The target is a BsuBI/PstI family type II restriction endonuclease from Nostocaceae, an enzyme of the kind that cuts DNA at specific sequences. The chemical problem at this site is an exposed strand whose backbone is free to pair with a partner. Around it lie greasy side chains, with acidic and basic groups scattered between them. A binder has to extend the sheet, cover the hydrophobic surface and still answer the charges.

Target sequence: MIEGELKTFSPGGQNVLIEKIINEFAQRFTPEGRLIYIGDTDEKFAHFNELALQDLGVTVDSHGKMPDVIIHYLKNNWLVLIEAVTSHGPINPKRKKELQSLFAEIKIPLVMVTAFLSRKAMVEYLADIAWETDVWIAEDATHLIHFNGEYLLQTYKL

The binder is a 63-residue miniprotein, and its starting sequence is as follows.

Starting design: MIRITLIKFKNSDGKPFYLVTVWREENGKLQELYQEKLKDPPPGLSDEEIIEYASEKFAKKFL

Computed backbone of the complex, before any changes:
């Protein structure tokens, strides 16, 4: 027996950026990764999110705020936690700690990404972005901006 | 039992796509079998017809 359901992810606002994350970021940086959580202002995807989290054995504190998108990158066994910033702040040091606490019982390494539609949007939050996180700009979809304080000087491969 | 979930994304660029997830349910436990993007279904299908199309293409082989 096959039971099927379909839900529509509504366009507009923050959801434009979330669609670009799933359609463009995921294909480039987490190829064959699995979408396990998608944020929804109307909670339309609560059932999908519940199923995907249950399959991973993930229990998430209902009082904690989930990131907008979670991708399980199977090749590296990473949980990629993504905030889609349109009118809220990026992954700052406080949010980074909140996400670490929210997933503290999972033994899968966490990768944290803040996504923006444009560099102009990112610049408004530049001072707030936590070290040891990545930034993805949807209009420049092929590159990541690394906020990594460990690597001070090296060549770029040509 | 086999479950299939579809998420339809409607983009301002105008071309929809669907994320298809196939699950096996046994003894109250769900296991994801796989997840795949469906971009080019036959045109003109209703939501129910898309579910049936995806079930045939991605899920029936697990029955």
């Amino acid at each position: 027996m096959i039971e099927g359901e379909l839900k529509t992810f509504s366009p507009g606002g923050q959801n434009v950026l979330i669609e670009k994350i799933i359609n463009e970021f995921a294909q480039r940086f987490t190829p064959e990764g699995r979408l396990i959580y998608i944020g929804d202002t109307d909670e339309k995807f609560a059932h999908f999110n519940e199923l995907a989290l249950q399959d991973l054995g993930v229990t998430v504190d209902s009082h904690g705020k989930m990131p907008d998108v979670i991708i399980h990158y199977l090749k590296n066994n990473w949980l990629v936690l993504i905030e889609a910033v349109t009118s809220h702040g990026p992954i700052n040091p406080k949010r980074k700690k909140e996400l670490q606490s929210l997933f503290a019982e999972i033994k899968i390494p966490l990768v944290m990404v803040t996504a923006f539609l444009s560099r102009k949007a990112m610049v408004e939050y530049l001072a707030d972005i936590a070290w040891e996180t990545d930034v993805w700009i949807a209009e420049d979809a092929t590159h990541l901006i690394h906020f990594n304080g460990e690597y001070l000087l090296q060549t770029y491969k040509l | 039992m086999i479950r299939i979930t579809l998420i339809k994304f409607k983009n301002s660029d105008g071309k929809p796509f669907y994320l298809v997830t196939v699950w096996r349910e046994e003894n109250g436990k769900l296991q994801e079998l796989y997840q795949e993007k469906l971009k080019d279904p036959p045109p003109g299908l209703s939501d129910e017809e898309i579910i049936e199309y995806a079930s045939e293409k991605f899920a029936k082989k697990f029955l």

The structures and the effects on binding given here are computed, not measured; they are plausible but untested.

In the starting model, the binder's first strand runs along target residues E3 to F9 and pairs with them through backbone hydrogen bonds. Its second and third strands reach toward target helix residues such as E19, I22 and N23, and toward L35, F48 and D55. Its C-terminal helix covers target I2 and L6. Each step below is made on the best design so far, beginning with this one.

The first step combines three substitutions: I to V at position 7, K to S at position 8 and K to D at position 37. In the starting design, I7 packs against target F45 and F48, K8 pairs through its backbone with K7 and F9 while resting on T8, and K37 hydrogen-bonds to N23. Together the changes are predicted to be neutral for binding, so the starting design stays in place. V7 now only grazes target K7 and D37 only grazes Q27, while S8 keeps all the contacts of K8. The contacts alone do not show why the losses cost so little.

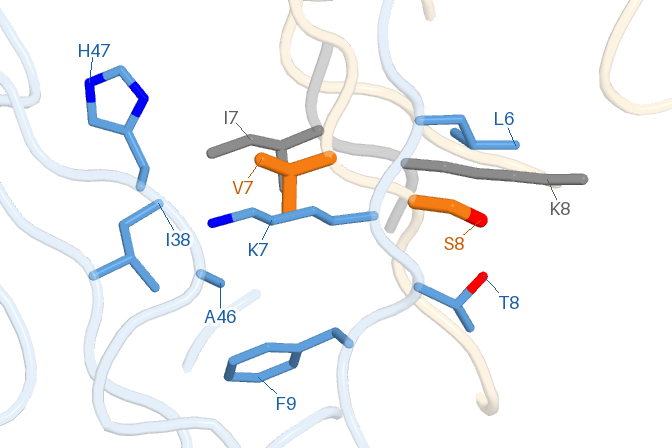
Binder substitutions I7V and K8S near target residues L6, K7, T8, F9, I38, A46 and H47, with the old side chains in gray, the new ones in orange and the target's residues in blue. These views use one predicted model apiece and draw its polar contacts as dashes; the text goes by what most predictions agree on, which may be fewer bonds.

The second step changes L to F at position 19 and K to Y at position 39. L19, on the second strand, packs on target L35; K39, in a loop, has only slight contact with N23 and Q27. If L19F and K39Y are made, binding to the target is likely to be far better, and the pair is carried forward. F19 covers I22 as well as L35, while Y39 still makes little contact. The backbone of K10 also gains hydrogen bonds to E19 and N23. A plausible reason is that the larger aromatic ring buries more greasy surface, though the two substitutions were not separated.

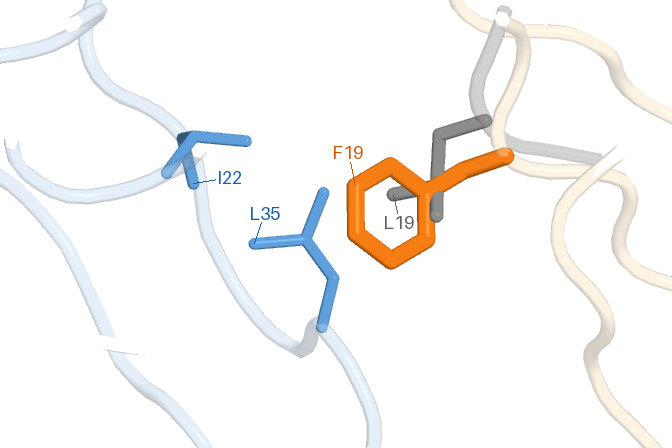
Binder substitution L19F beside target residues I22 and L35.

The third step brings I to F at position 2, K to R at position 10 and L to F at position 63. I2 packs on the target's own I2 and pairs with the backbone of E3, the backbone of K10 bonds to E19 and N23, and L63 also lies on target I2. The triple substitution yields a binder that, compared with the best design so far, is modelled to grip the target just as firmly, so nothing is carried forward. F2 and F63 both still cover target I2, but F2 gives up the backbone bond to E3, and R10 keeps only the one to N23. Perhaps the extra aromatic surface offsets those lost bonds.

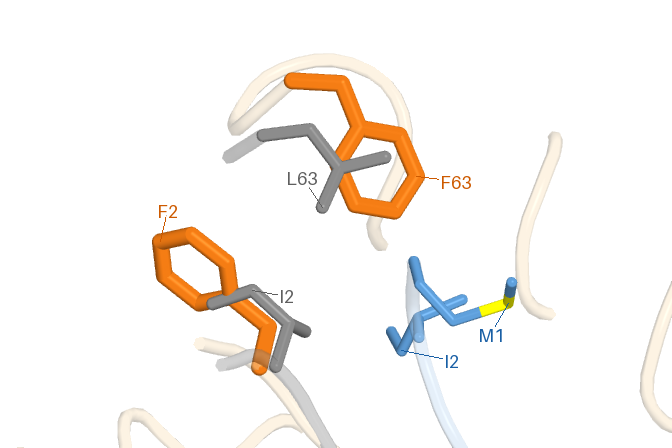
Binder substitutions I2F and L63F around target residues M1 and I2.

The fourth step returns to position 7 with I to V, now joined by F to W at position 17. I7 packs on target F45 and F48, and F17 on I22 and N23. Once I7V and F17W are made, the binder is expected to grip the target more tightly than the best design so far does, and both are kept. V7 settles against F9 and A46. W17 holds I22 and N23, and adds both packing and a hydrogen bond to E19. Tryptophan probably suits this spot because it is greasy and broad yet can also hydrogen-bond to an acid.

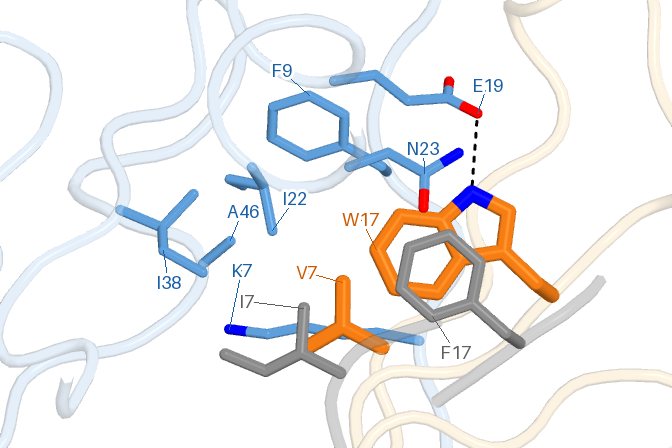
Binder substitutions I7V and F17W with target residues K7, F9, E19, I22, N23, I38 and A46.

The fifth step pairs L to F at position 6 with W to P at position 23. L6 lies on target L6 while its backbone pairs with E5 and K7; W23, on the second strand, packs on H47 and N49. The L6F and W23P change is predicted to hurt binding badly, and the best design so far stands. F6 keeps every contact of L6 and adds G4, whereas P23 scarcely meets N49. The likelier cause is therefore the loss of tryptophan's wide aromatic surface, although the step does not isolate it.

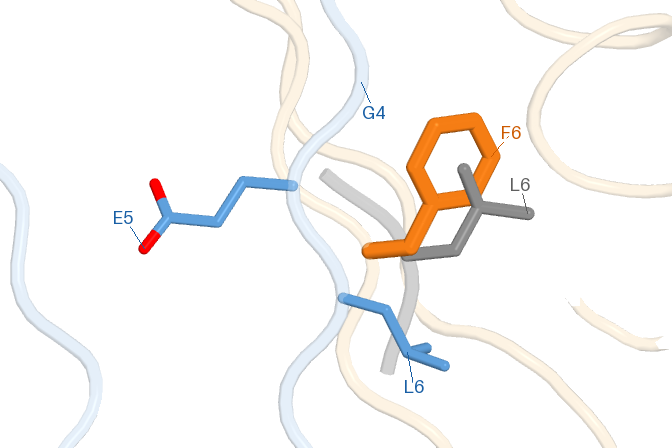
Binder substitution L6F against target residues G4, E5 and L6.

The sixth step makes L to K at position 6, F to N at position 9 and K to T at position 37. L6 has the contacts just described, F9 packs on target F9, E19 and I22, and the side chain of K37 hydrogen-bonds to the backbone of I22. If these three are made, binding is likely to be far poorer, and none is retained. K6 keeps its contacts, but N9 touches only F9 and T37 hardly reaches I22. Nearby, binder E32 loses its salt bridge with R34. A small polar asparagine probably covers this greasy patch poorly, but the blame cannot be divided among the three.

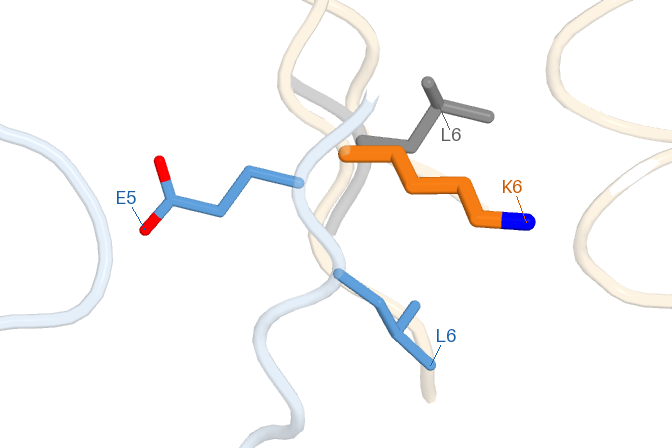
Binder substitution L6K beside target residues E5 and L6.

The seventh step puts W in place of V at position 7 and Y in place of K at position 8. V7 packs on target F9 and A46, while K8 pairs with the backbone of K7 and F9. V7W and K8Y yield a binder that, compared with the best design so far, is predicted to grip the target far less firmly; the earlier design is kept. W7 actually touches more, namely F9, L35, I38 and F45, and Y8 adds L6 and T8. Yet binder F19 loses I38 and H47, which suggests that the bulky indole crowds its neighbor.

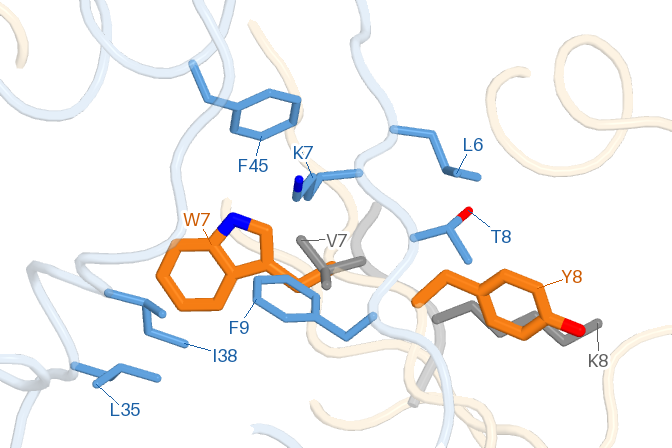
Binder substitutions V7W and K8Y among target residues L6, K7, T8, F9, L35, I38 and F45.

The eighth step joins R to K at position 3, Q to R at position 31 and K to L at position 37. R3 forms a salt bridge with target E3, Q31 only brushes L51, and the side chain of K37 bonds to the backbone of I22. Once all three are made, the binder is modelled to grip the target more tightly than the best design so far does, and they are carried forward. K3 stays packed on E3 without the listed salt bridge, L37 packs on I22, and R31 covers L51 and forms a salt bridge with D55. That new pairing of opposite charges is a reasonable partial explanation.

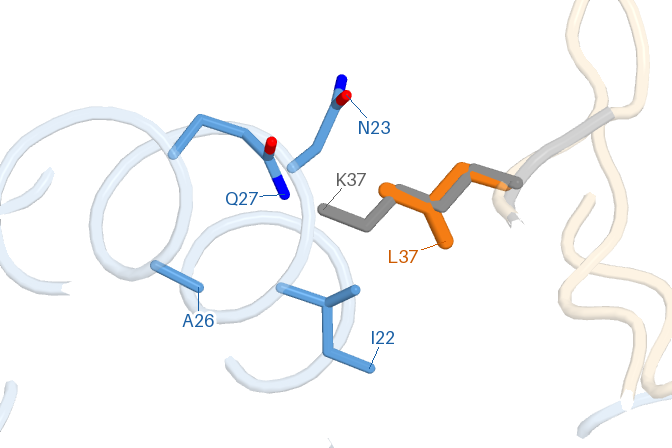
Binder substitution K37L near target residues I22, N23, A26 and Q27.

The ninth step introduces F to Y at position 9, K to R at position 10 and L to N at position 30. F9 packs on target F9, E19 and I22, K10 lies on T8, and L30 is at the margin of L51. The combined change is predicted to hurt binding, so the best design so far is unchanged. Y9 retains all three contacts and N30 is as marginal as L30 was, but R10 leaves T8 for a glancing contact with E19. Binder N11 also loses its contacts with S10 and V16. These shifts do not settle which substitution matters most.

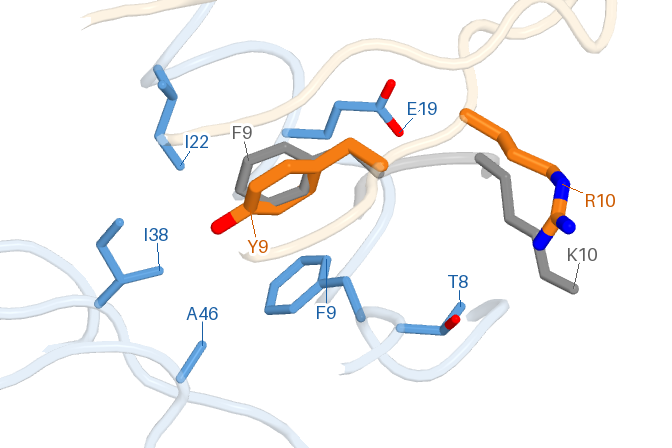
Binder substitutions F9Y and K10R with target residues T8, F9, E19, I22, I38 and A46.

The tenth step changes K to I at position 8, F to W at position 19 and W to F at position 23. K8 packs on target L6 and T8 and pairs with K7 and F9; F19 covers L35, I38 and H47; W23 covers H47 and N49. If these are made, binding to the target is likely to be far poorer, and the previous design remains. I8 keeps L6 but pairs only with K7, W19 holds only L35, and F23 merely skims H47 and N49. The larger ring at 19 and the smaller one at 23 may both fit less well than what they replace.

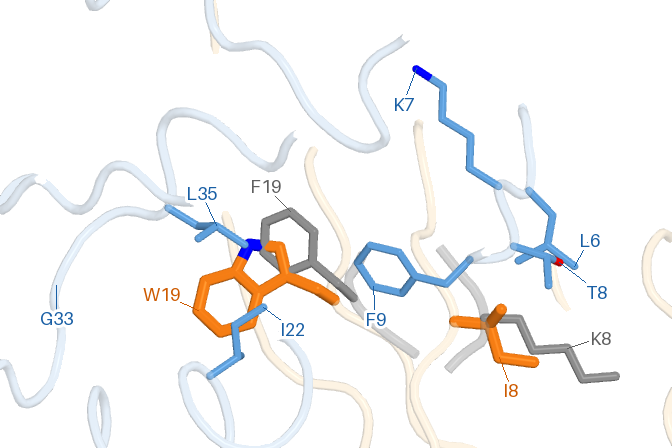
Binder substitutions K8I and F19W near target residues L6, K7, T8, F9, I22, G33 and L35.

The eleventh step makes F to Y at position 19 and K to Y at position 60. F19 packs on target L35, I38 and H47, while K60, on the helix, barely meets I2. F19Y and K60Y yield a binder that is expected to grip the target less firmly than the best design so far, which is retained. Y60 now packs on I2, but Y19 no longer touches I38. A polar hydroxyl is probably less welcome beside that greasy side chain.

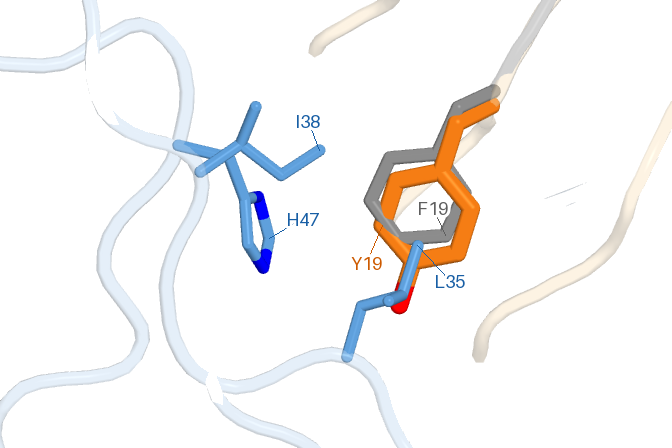
Binder substitution F19Y beside target residues L35, I38 and H47.

The twelfth step tries F to Y at position 9 again, this time with E to N at position 32. F9 still covers target F9, E19 and I22; E32, on the third strand, packs on R34 and hydrogen-bonds to N49. Once F9Y and E32N are made, the binder is predicted to grip the target much more loosely than the best design so far does, and neither is kept. The whole binder shifts on the target. Y9 hydrogen-bonds to E19 but leaves F9 and I22, and N32 only grazes L51. Neutral asparagine cannot offer R34 an opposite charge, which may contribute.

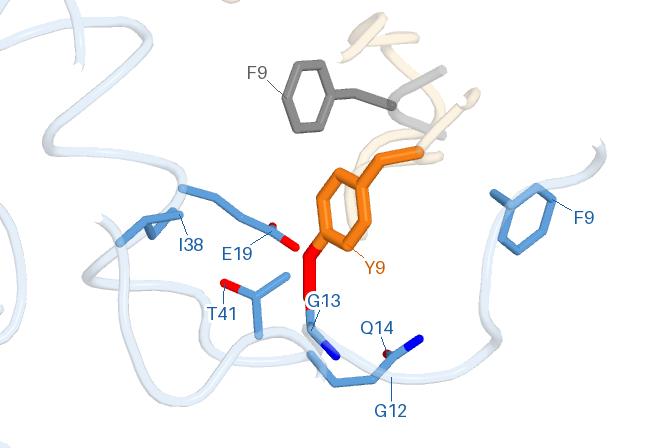
Binder substitution F9Y with target residues F9, G12, G13, Q14, E19, I38 and T41.

The thirteenth step sets L to P at position 6 beside R to Y at position 31. L6 packs on target L6 and pairs with E5 and K7, and R31 packs on L51 with a salt bridge to D55. The L6P and R31Y change is predicted to hurt binding, so the best design so far holds. P6 still covers L6 but pairs only with K7; Y31 keeps L51 and has no charge for D55. Losing that ionic partner is one likely cost, with the weakened strand pairing another possible share.

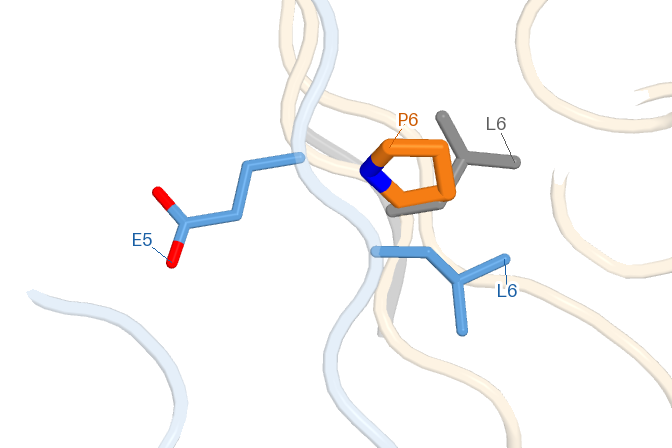
Binder substitution L6P at target residues E5 and L6.

The fourteenth step combines I to L at position 4 with A to F at position 59. I4 packs on target I2 and pairs with E3 and E5, while A59, on the helix, also packs on I2. If I4L and A59F are made, binding is likely to be poorer, and the design is not updated. L4 keeps the backbone pairing but leaves I2. F59 still covers I2, while binder L63 loses it, perhaps because the much larger ring takes up the space.

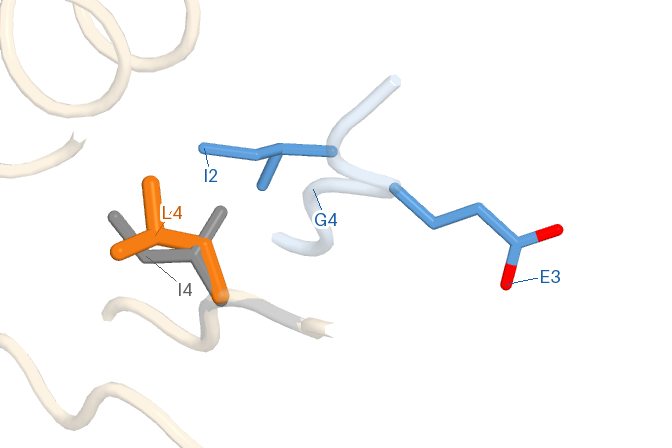
Binder substitution I4L near target residues I2, E3 and G4.

The fifteenth step revisits L to K at position 6, together with L to I at position 37. L6 has its usual packing and pairing, and L37 packs on target I22. L6K and L37I yield a binder that, compared with the best design so far, is modelled to grip the target far less firmly, and both are dropped. K6 nominally keeps the contacts of L6, but I37 barely reaches I22. Placing a charged lysine against a leucine is probably unfavorable, though I37 may share the cost.

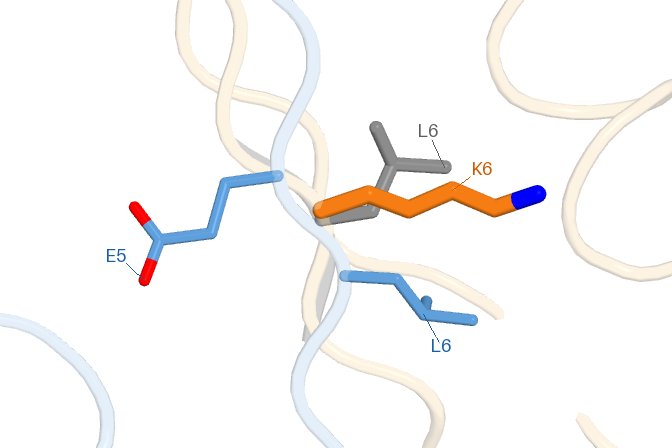
Binder substitution L6K facing target residues E5 and L6.

The sixteenth step makes W to F at position 23 and E to S at position 32. W23 packs on target H47 and N49; E32 packs on R34 and hydrogen-bonds to N49. Once W23F and E32S are made, the binder is expected to grip the target far more loosely than the best design so far does, so neither is adopted. F23 has no lasting contact with the target. S32 packs on N49 and its side chain bonds to the backbone of E50, but R34 is left without its acidic partner, a likely part of the loss.

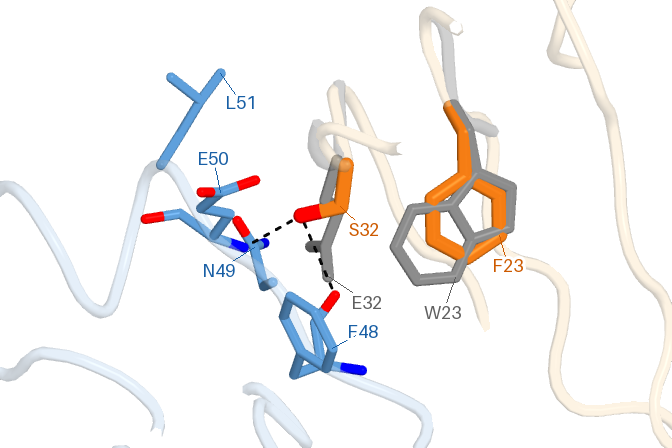
Binder substitutions W23F and E32S near target residues F48, N49, E50 and L51, with the old binder laid onto the new pose.

The best design overall is therefore the one reached at the eighth step. It carries R3K, I7V, F17W, L19F, Q31R, K37L and K39Y, and is predicted to bind far better than the starting design.

Final design: MIKITLVKFKNSDGKPWYFVTVWREENGKLRELYQELLYDPPPGLSDEEIIEYASEKFAKKFL

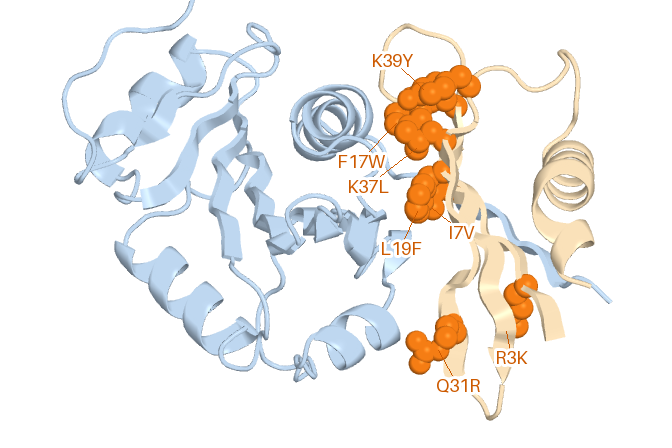
The whole final complex, with the target in pale blue, the binder in pale orange and the side chains that differ from the start as orange spheres.

What the predictions favor for this target is a first strand that keeps its backbone pairing with E3 to F9 and has greasy residues at positions 2, 4 and 6. Leucine is the safest choice at 6: lysine, phenylalanine and proline all appear in poorer designs, though always with other changes. Position 7 suits a compact valine better than a tryptophan. Position 9 favors phenylalanine, since designs with tyrosine or asparagine there fare worse.

On the second strand, tryptophan at 17 can serve both I22 and E19. Phenylalanine at 19 matches L35, I38 and H47, and neither tyrosine nor tryptophan appears to improve on it. Tryptophan at 23 looks important for H47 and N49, as every design that replaces it is predicted to be far worse. On the third strand, the model favors arginine at 31 facing D55, glutamate at 32 facing R34 and leucine at 37 against I22. The things to avoid are polar groups on the greasy patch, oversized rings where the fit is already close, and the loss of a charge that has a partner. Because the substitutions came in groups, each of these lessons is a lead to test singly, not a settled rule.